# Recognizing an Exposed Sheet on a YlxP-like Protein

An exposed β-sheet poses two chemical problems for a binder. Its face offers shallow nonpolar patches that must be covered without the help of a deep pocket, and its edges and adjoining loops carry polar groups that need new partners once water is displaced. The target here, a YlxP-like protein from Clostridiaceae, presented such a surface to a helical minibinder of 64 residues. All structures and binding outcomes described here were computed predictions, and none was measured experimentally.

Target sequence: MIHEGVAVLTFRVAYVHSLKEKRSIVSSMKSKVRSKYNVSVIEADHQDVHQSIVLALSVISTSKDMVESTLQNITEFLLQQFDVELMGEEYYRENY

Starting binder: QVPISDADWDEARDLHEAIRARDEARFPELLRAVENPSPAVSAALHTYFLEHFAETRLGYRPEQ

In silico complex, binder last:
Amino acid sequence: MIHEGVAVLTFRVAYVHSLKEKRSIVSSMKSKVRSKYNVSVIEADHQDVHQSIVLALSVISTSKDMVESTLQNITEFLLQQFDVELMGEEYYRENY
Amino acid sequence: QVPISDADWDEARDLHEAIRARDEARFPELLRAVENPSPAVSAALHTYFLEHFAETRLGYRPEQ
Repeated sequence: MIHEGVAVLTFRVAYVHSLKEKRSIVSSMKSKVRSKYNVSVIEADHQDVHQSIVLALSVISTSKDMVESTLQNITEFLLQQFDVELMGEEYYRENY
Repeated sequence: QVPISDADWDEARDLHEAIRARDEARFPELLRAVENPSPAVSAALHTYFLEHFAETRLGYRPEQ
């Protein structure tokens, strides 16, 4: 089987007061995730909301456990690397 | 960051389409491609999956 996992993560950045400042943080989050993990990542929503960030990330593998652990590790990594609050997390899976 | 060539994008698109179609005749090939991909093809493949998910499940409209 081939496993697809997607995480949709919502973060709050209470100290941010402009879209320019928020977009800089989003760019850094995407860059750091891409440099450390074999994943794809986008800003999936709230592009015009300066104190909220919604990221979608995907992992493809033949190992279900690798998909699940990688998505959880990325969530923990982002919370450790950035001064953000996790407001929501949704996980999606598909098998092929 | 791994550079992705046009050939890598083409290979990833073919793999993505075949995986989504659940092409049984190609399944051993598809498994090998996912298990041991080149870094460039892997990055491209993950991008095709995420974009498809985002467009179909999240209503995402990428800037283009």

Each mutant was made from, and compared with, the best design up to that point, called the parent sequence.

## The sheet face and the patch around target Ile2

The mutant E35S/L50M/F53Y ranked far lower than the starting binder. In the parent, Glu35 of helix 2 lay against target Thr62. On helix 3, Leu50 covered the target strands at Ser40 to Ile42 and Ala56 to Ser58, while Phe53 rested on target Val6 and Tyr92. The mutant could not be placed reliably, and no single mutation could be blamed.

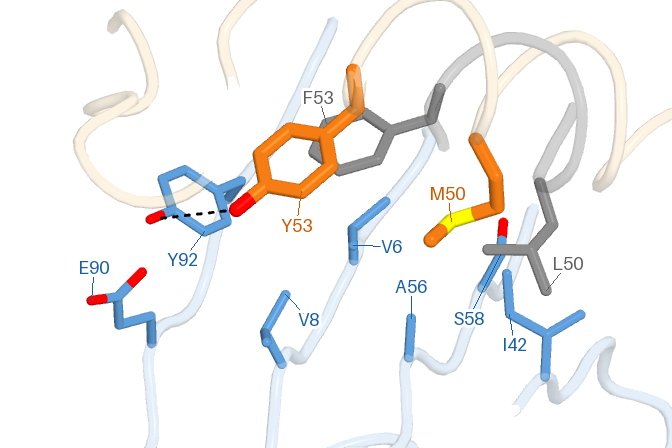
L50M and F53Y are shown near target Val6, Ile42, Ala56 and Tyr92, with old side chains gray, new ones orange and target residues blue. Each close-up shows one of several predicted models, with close polar atoms joined by dashes; the discussion ignores those that don't recur across predictions.

F27I, in helix 2, also ranked far lower. The binder's Phe27 had touched both ends of the target chain, at Met1, Ile2 and Tyr96, and isoleucine yielded no dependable binding mode. A shorter, branched side chain probably could not span what the flat ring did.

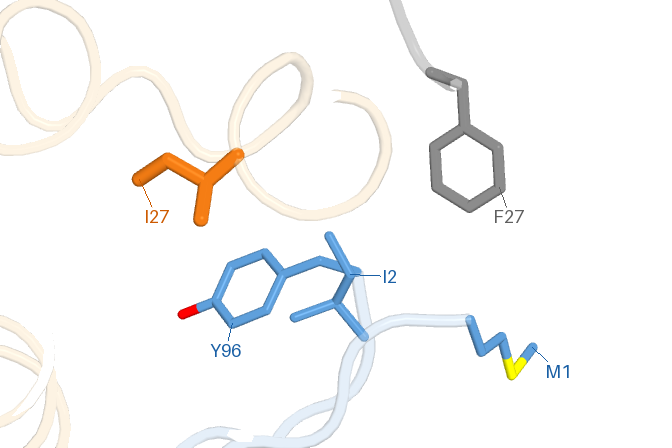
F27I is overlaid on the parent's pose beside target Met1, Ile2 and Tyr96.

With L50Y, the binder ranked lower. Tyrosine kept leucine's contacts with target Ile42, Ala56 and Ser58 and reached Val6, but gave up Ser40, Val41 and Leu57. The backbone hydrogen bond between binder His46 and target Ser58 also disappeared, suggesting that the larger ring disturbed the seating of helix 3.

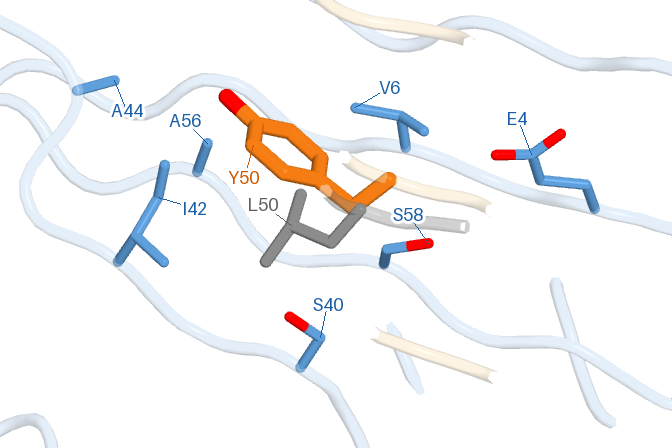
L50Y is shown among target Val6, Ser40, Ile42, Ala56 and Ser58.

L31I left the ranking essentially unchanged and was not kept. Leu31 of binder helix 2 had touched target Ile2, and isoleucine reached Met1 and Thr62 as well, while binder Phe27 lost Met1. The isomer seemed to redistribute the packing without improving it.

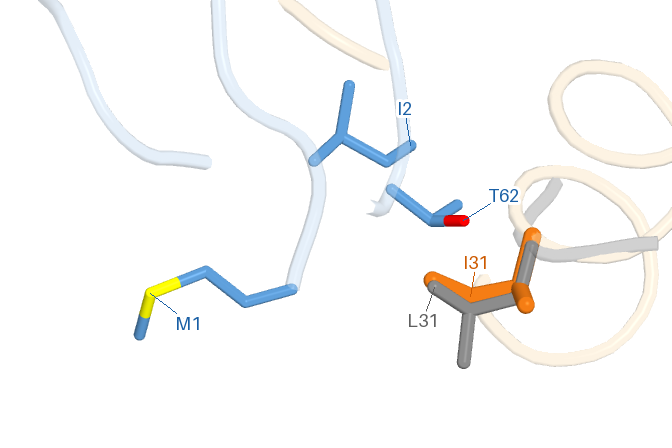
L31I appears with target Met1, Ile2 and Thr62.

The neighbouring mutation L30F ranked far lower. Binder Leu30 had only grazed target Ile2, yet the mutant had no reliable placement. So slight a contact did not explain the result, although the ring may have crowded the binder's own helices.

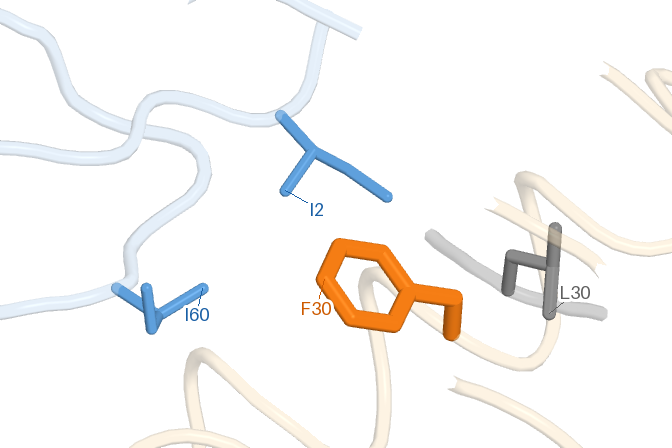
L30F is superimposed on the parent's pose near target Ile2 and Ile60.

In helix 1, I19V/R20A ranked far below the parent sequence. Ile19 had nestled against target Ile2 and Tyr96, and Arg20 had hydrogen-bonded to that tyrosine. No trustworthy complex emerged. Shortening both side chains plausibly loosened the hold on this patch, but their effects were not separated.

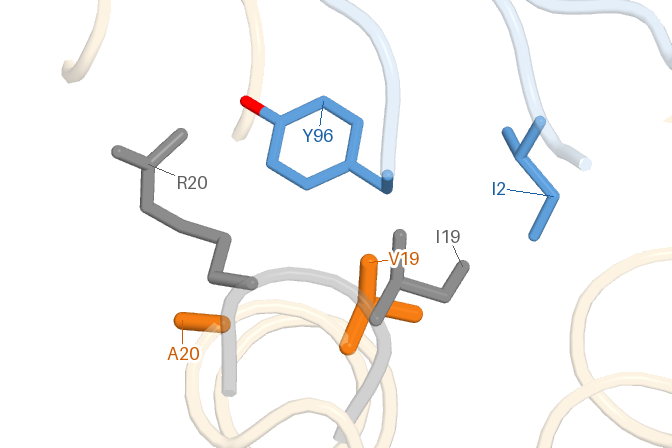
I19V and R20A are drawn with target Ile2 and Tyr96.

## The polar edge and the aromatic contacts

A43Q/H46N/Y60F ranked higher and became the parent sequence. On helix 3, Ala43 had made no steady contact, whereas Gln43 brushed target Arg34 and Asn38 to Ser40. Binder Asn46 preserved histidine's hydrogen bonds to target Asn38 and Ser58, traded packing against Asn38, Val59 and Ile60 for Ser40, and added a hydrogen bond to the Ile60 backbone. In the binder's tail, Phe60 kept tyrosine's contact with target Ala44 and exchanged Ile42 for Asp45, while binder Glu63 gained a salt bridge to target Lys30. A compact amide that both donates and accepts hydrogen bonds may have suited the exposed backbone, but the credit belonged to the mutations jointly.

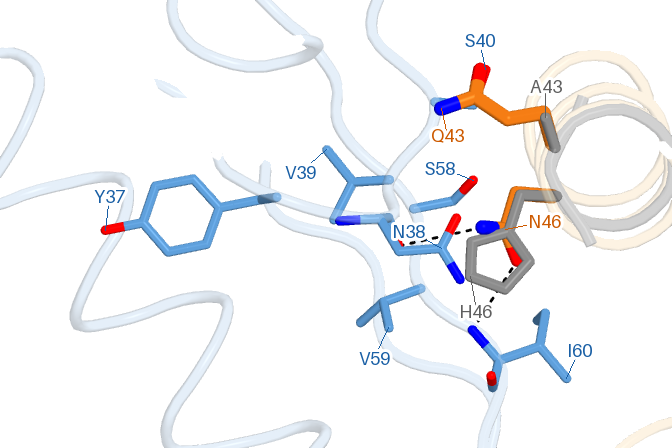
H46N and A43Q are shown beside target Asn38, Val39, Ser40, Ser58 and Ile60.

Repeated in this new background, F27I again ranked far lower. The ring that had bridged target Met1, Ile2 and Tyr96 was gone, and the binder found no convincing position. The changes along the polar edge evidently did not compensate.

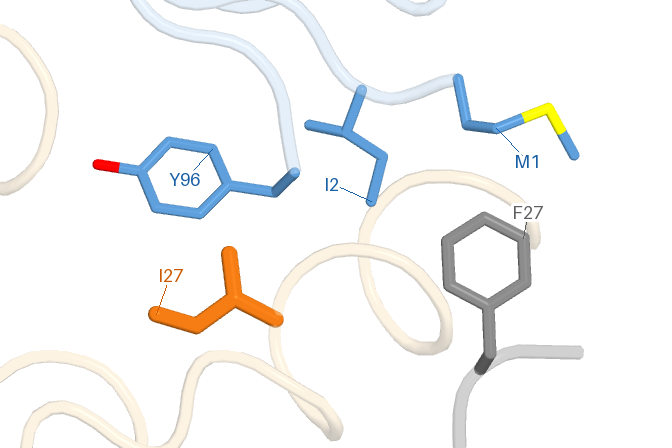
F27I is laid onto the parent's pose with target Met1, Ile2 and Tyr96.

I19K/F27Y likewise ranked far lower, with no reliable complex. Both original side chains had lain against target Ile2 and Tyr96. Burying a charge or a hydroxyl in this largely nonpolar cluster would be expected to carry a desolvation cost, and either mutation could have been responsible.

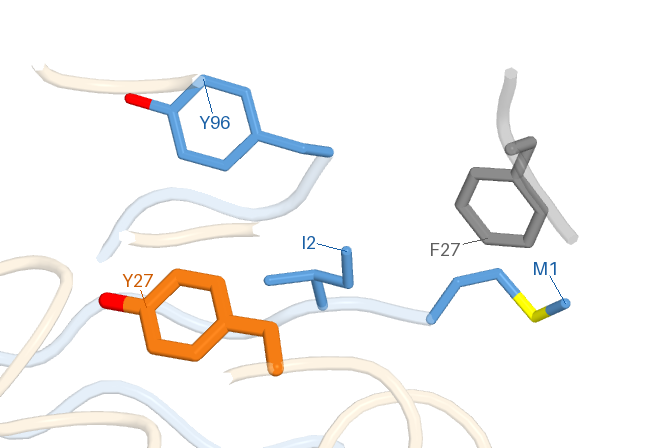
F27Y is overlaid on the parent's pose next to target Met1, Ile2 and Tyr96.

The pair F49Y/E63K ranked far beneath its parent. Phe49 of helix 3 had sat among target Glu4, Ile60 and Tyr96, and binder Glu63 had paired with target Lys30 and hydrogen-bonded to the Glu43 backbone. The mutant's placement was uncertain, leaving a crowded hydroxyl and repulsion between lysines as possible causes.

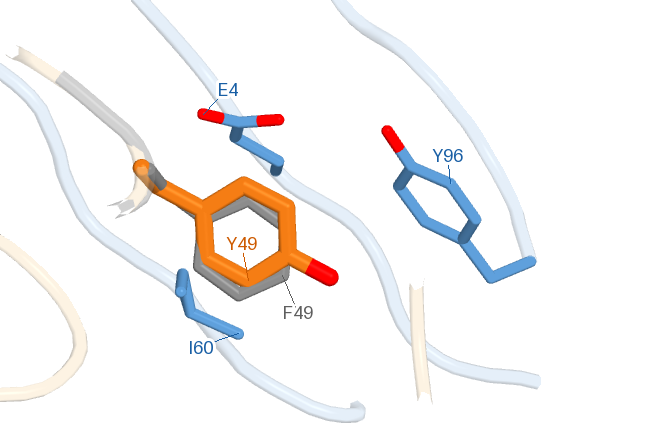
F49Y is shown among target Glu4, Ile60 and Tyr96.

## Helix 3 and the flanking helices

E51L ranked higher and was carried forward. Neither glutamate nor leucine at this helix 3 position made steady contact with the target, and the salt bridge from binder Glu63 to target Lys30 was lost. The contacts therefore did not explain the gain. Leucine may have stabilized the binder's own fold.

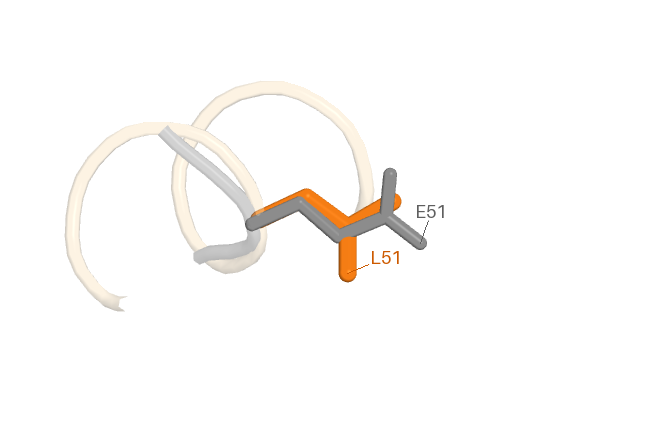
E51L is shown with no target residue near enough to be drawn.

Combining two helix 2 mutations, F27I/L31V ranked far lower. In the parent, Phe27 met target Ile2 and Tyr96, and Leu31 met target Met1 and Ile2. The smaller pair gave no credible binding mode, in keeping with the behaviour of F27I alone.

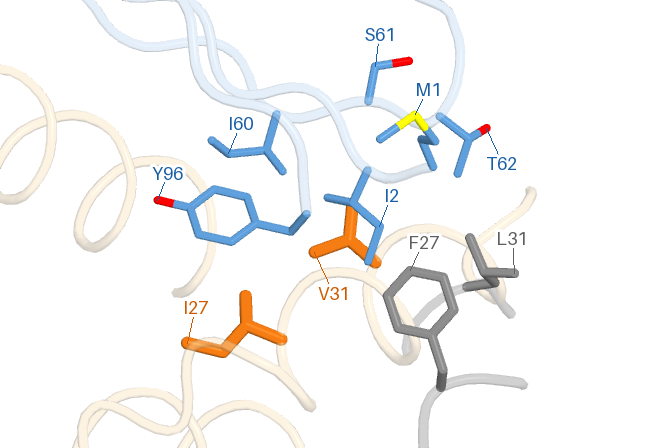
L31V and F27I are superimposed on the parent's pose near target Met1, Ile2, Thr62 and Tyr96.

I19Y/L31R/L58Y ranked far lower too, although it could still be placed on the target. Binder Tyr19 kept target Tyr96 but left Ile2 and hydrogen-bonded to Glu94. Binder Arg31 merely skimmed the patch that leucine had covered, and Tyr58 lay on target Ala44 and Asp45 instead of Val8. Binder Val34 also lost target Ile2, so new polar contacts apparently failed to repay the weaker packing around that residue.

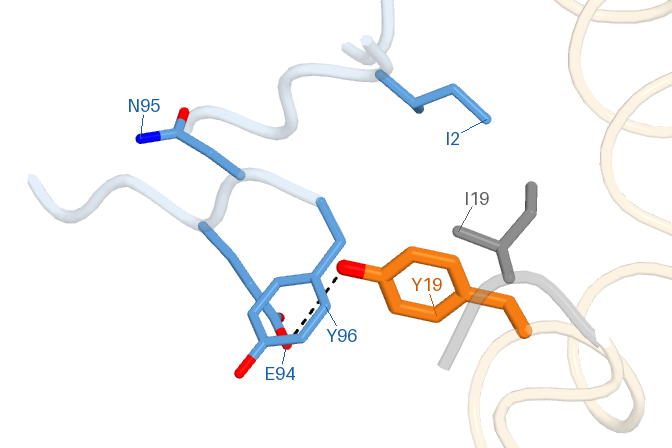
I19Y appears with target Ile2, Glu94, Asn95 and Tyr96.

The single mutation F53I sent the ranking far lower. Isoleucine still touched target Val6 but no longer reached Tyr92. Binder Asn46 lost its backbone hydrogen bond to target Ser58, and binder Leu50 lost target Leu57. The aromatic ring probably helped to position helix 3 across the sheet.

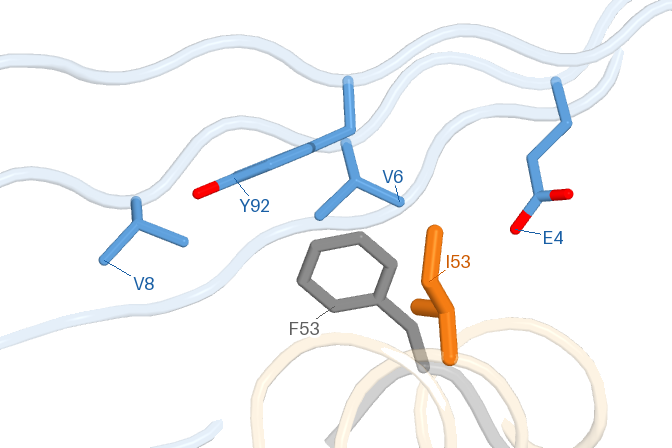
F53I is drawn with target Glu4, Val6, Val8 and Tyr92.

F27V/R57M/Q64N ranked far below the parent sequence and could not be placed with confidence. Binder Arg57 had only brushed target Tyr92, and the terminal Gln64 had no steady partner. Removing the Phe27 ring from target Ile2 and Tyr96 was the likeliest cause, though this mutant did not isolate it.

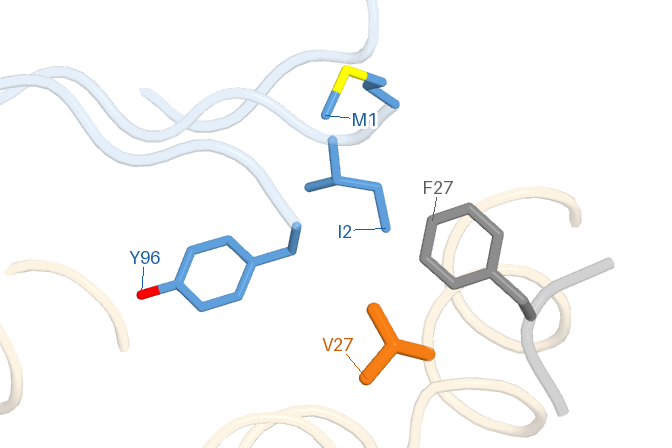
F27V is laid onto the parent's pose beside target Met1, Ile2 and Tyr96.

## Helix 2 and its adjoining loop

On its own, L31V ranked far lower. Binder Leu31 had covered target Met1 and Ile2, and valine gave no dependable complex. Since isoleucine had been tolerated in the starting binder, the shorter reach may have mattered, at least in this parent sequence.

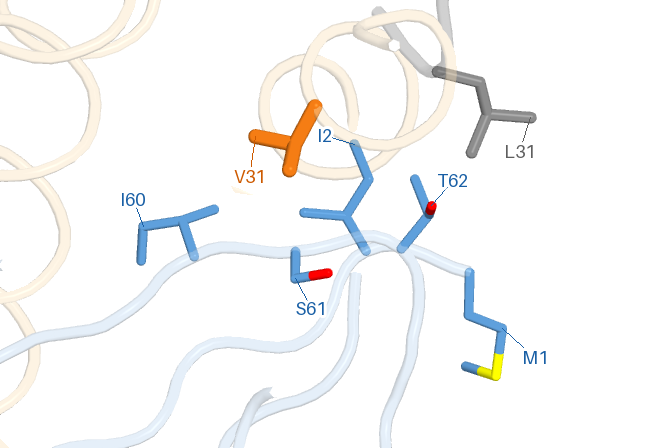
L31V is overlaid on the parent's pose near target Met1, Ile2, Ile60 and Thr62.

For L31F/E35Q/L50I, the ranking was again far lower. Binder Phe31 touched target Met1 and Thr62 but not Ile2, and Gln35 stayed on Thr62 as glutamate had. Binder Ile50 lost target Ser40 and Val41. The unchanged Phe27 also came away from target Ile2 and Tyr96, perhaps displaced by the new ring one helical turn along.

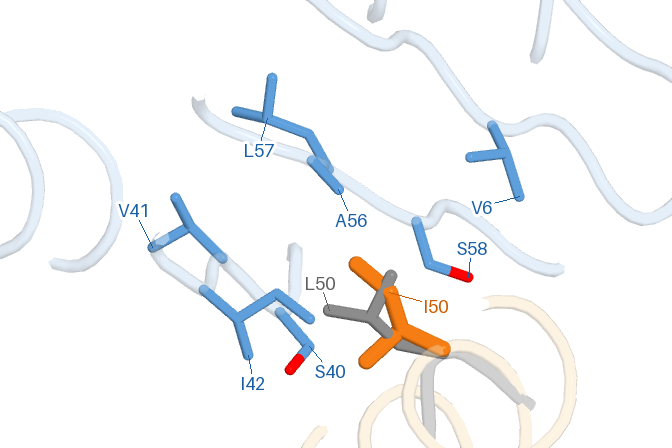
L50I is shown against target Val6, Ser40 to Ile42 and Ala56 to Ser58.

L31V/P37A ranked higher and was kept. Binder Val31 retained target Ile2 but not Met1, and neither proline nor alanine at loop position 37 made steady contact. Binder Asn46 gained packing against target Ser58, while binder Val34 lost target Ile60. Because L31V alone had ranked far below the same parent, P37A made the difference here, although it was never tried alone. The contacts did not show why. Releasing proline's backbone constraint may have let helices 2 and 3 settle differently.

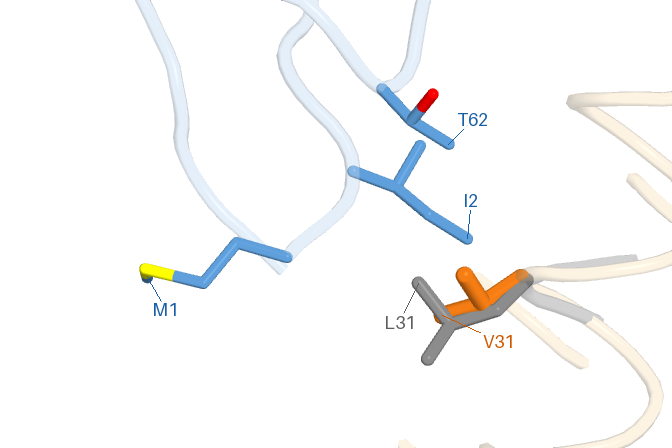
L31V appears beside target Met1, Ile2 and Thr62.

## The whole interface

This last mutant was the best overall. Carrying L31V/P37A/A43Q/H46N/E51L/Y60F, it ranked far higher than the starting binder, and its interface was predicted with confidence.

Final binder: QVPISDADWDEARDLHEAIRARDEARFPELVRAVENASPAVSQALNTYFLLHFAETRLGFRPEQ

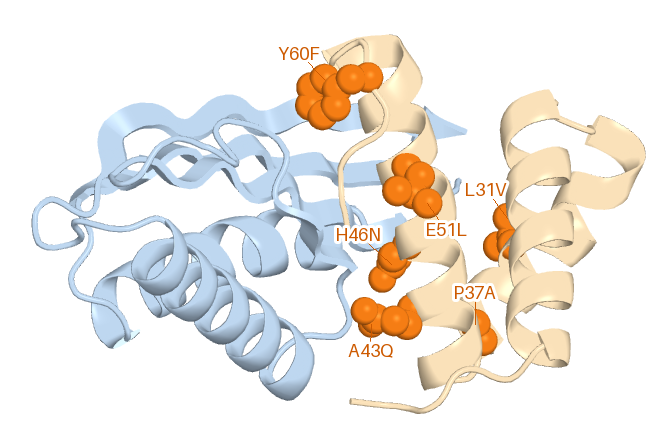
The final complex is shown with the target pale blue, the binder pale orange and the side chains that differ from the start as orange spheres.

The predictions favored a nonpolar cluster around target Ile2 and Tyr96, built from binder Ile19, Phe27, Val34, Phe49 and an aliphatic residue at position 31, where valine served only alongside Ala37. At its rim, binder Arg20 hydrogen-bonded to target Tyr96, and binder Arg22 paired with target Glu94. On the sheet face, they favored leucine at binder position 50, over target Ile42 and Ala56, and phenylalanine at 53, over target Val6 and Tyr92.

Along the polar edge, the favored design supplied neutral hydrogen-bonding groups. Binder Asn46 and Gln43 engaged the target backbone, while binder Ser42 and Thr47 met target Asn38 and Ser40, respectively. Leu51 and Ala37 showed that binder positions without steady contacts could also matter.

The predictions disfavored replacing the binder's rings at 27 or 53 with smaller branched side chains, and enlarging its leucines at 30 or 50 into aromatics. On the weaker evidence of combined mutations, they also argued against charged or bulky residues at binder positions 19 and 31, beside target Ile2.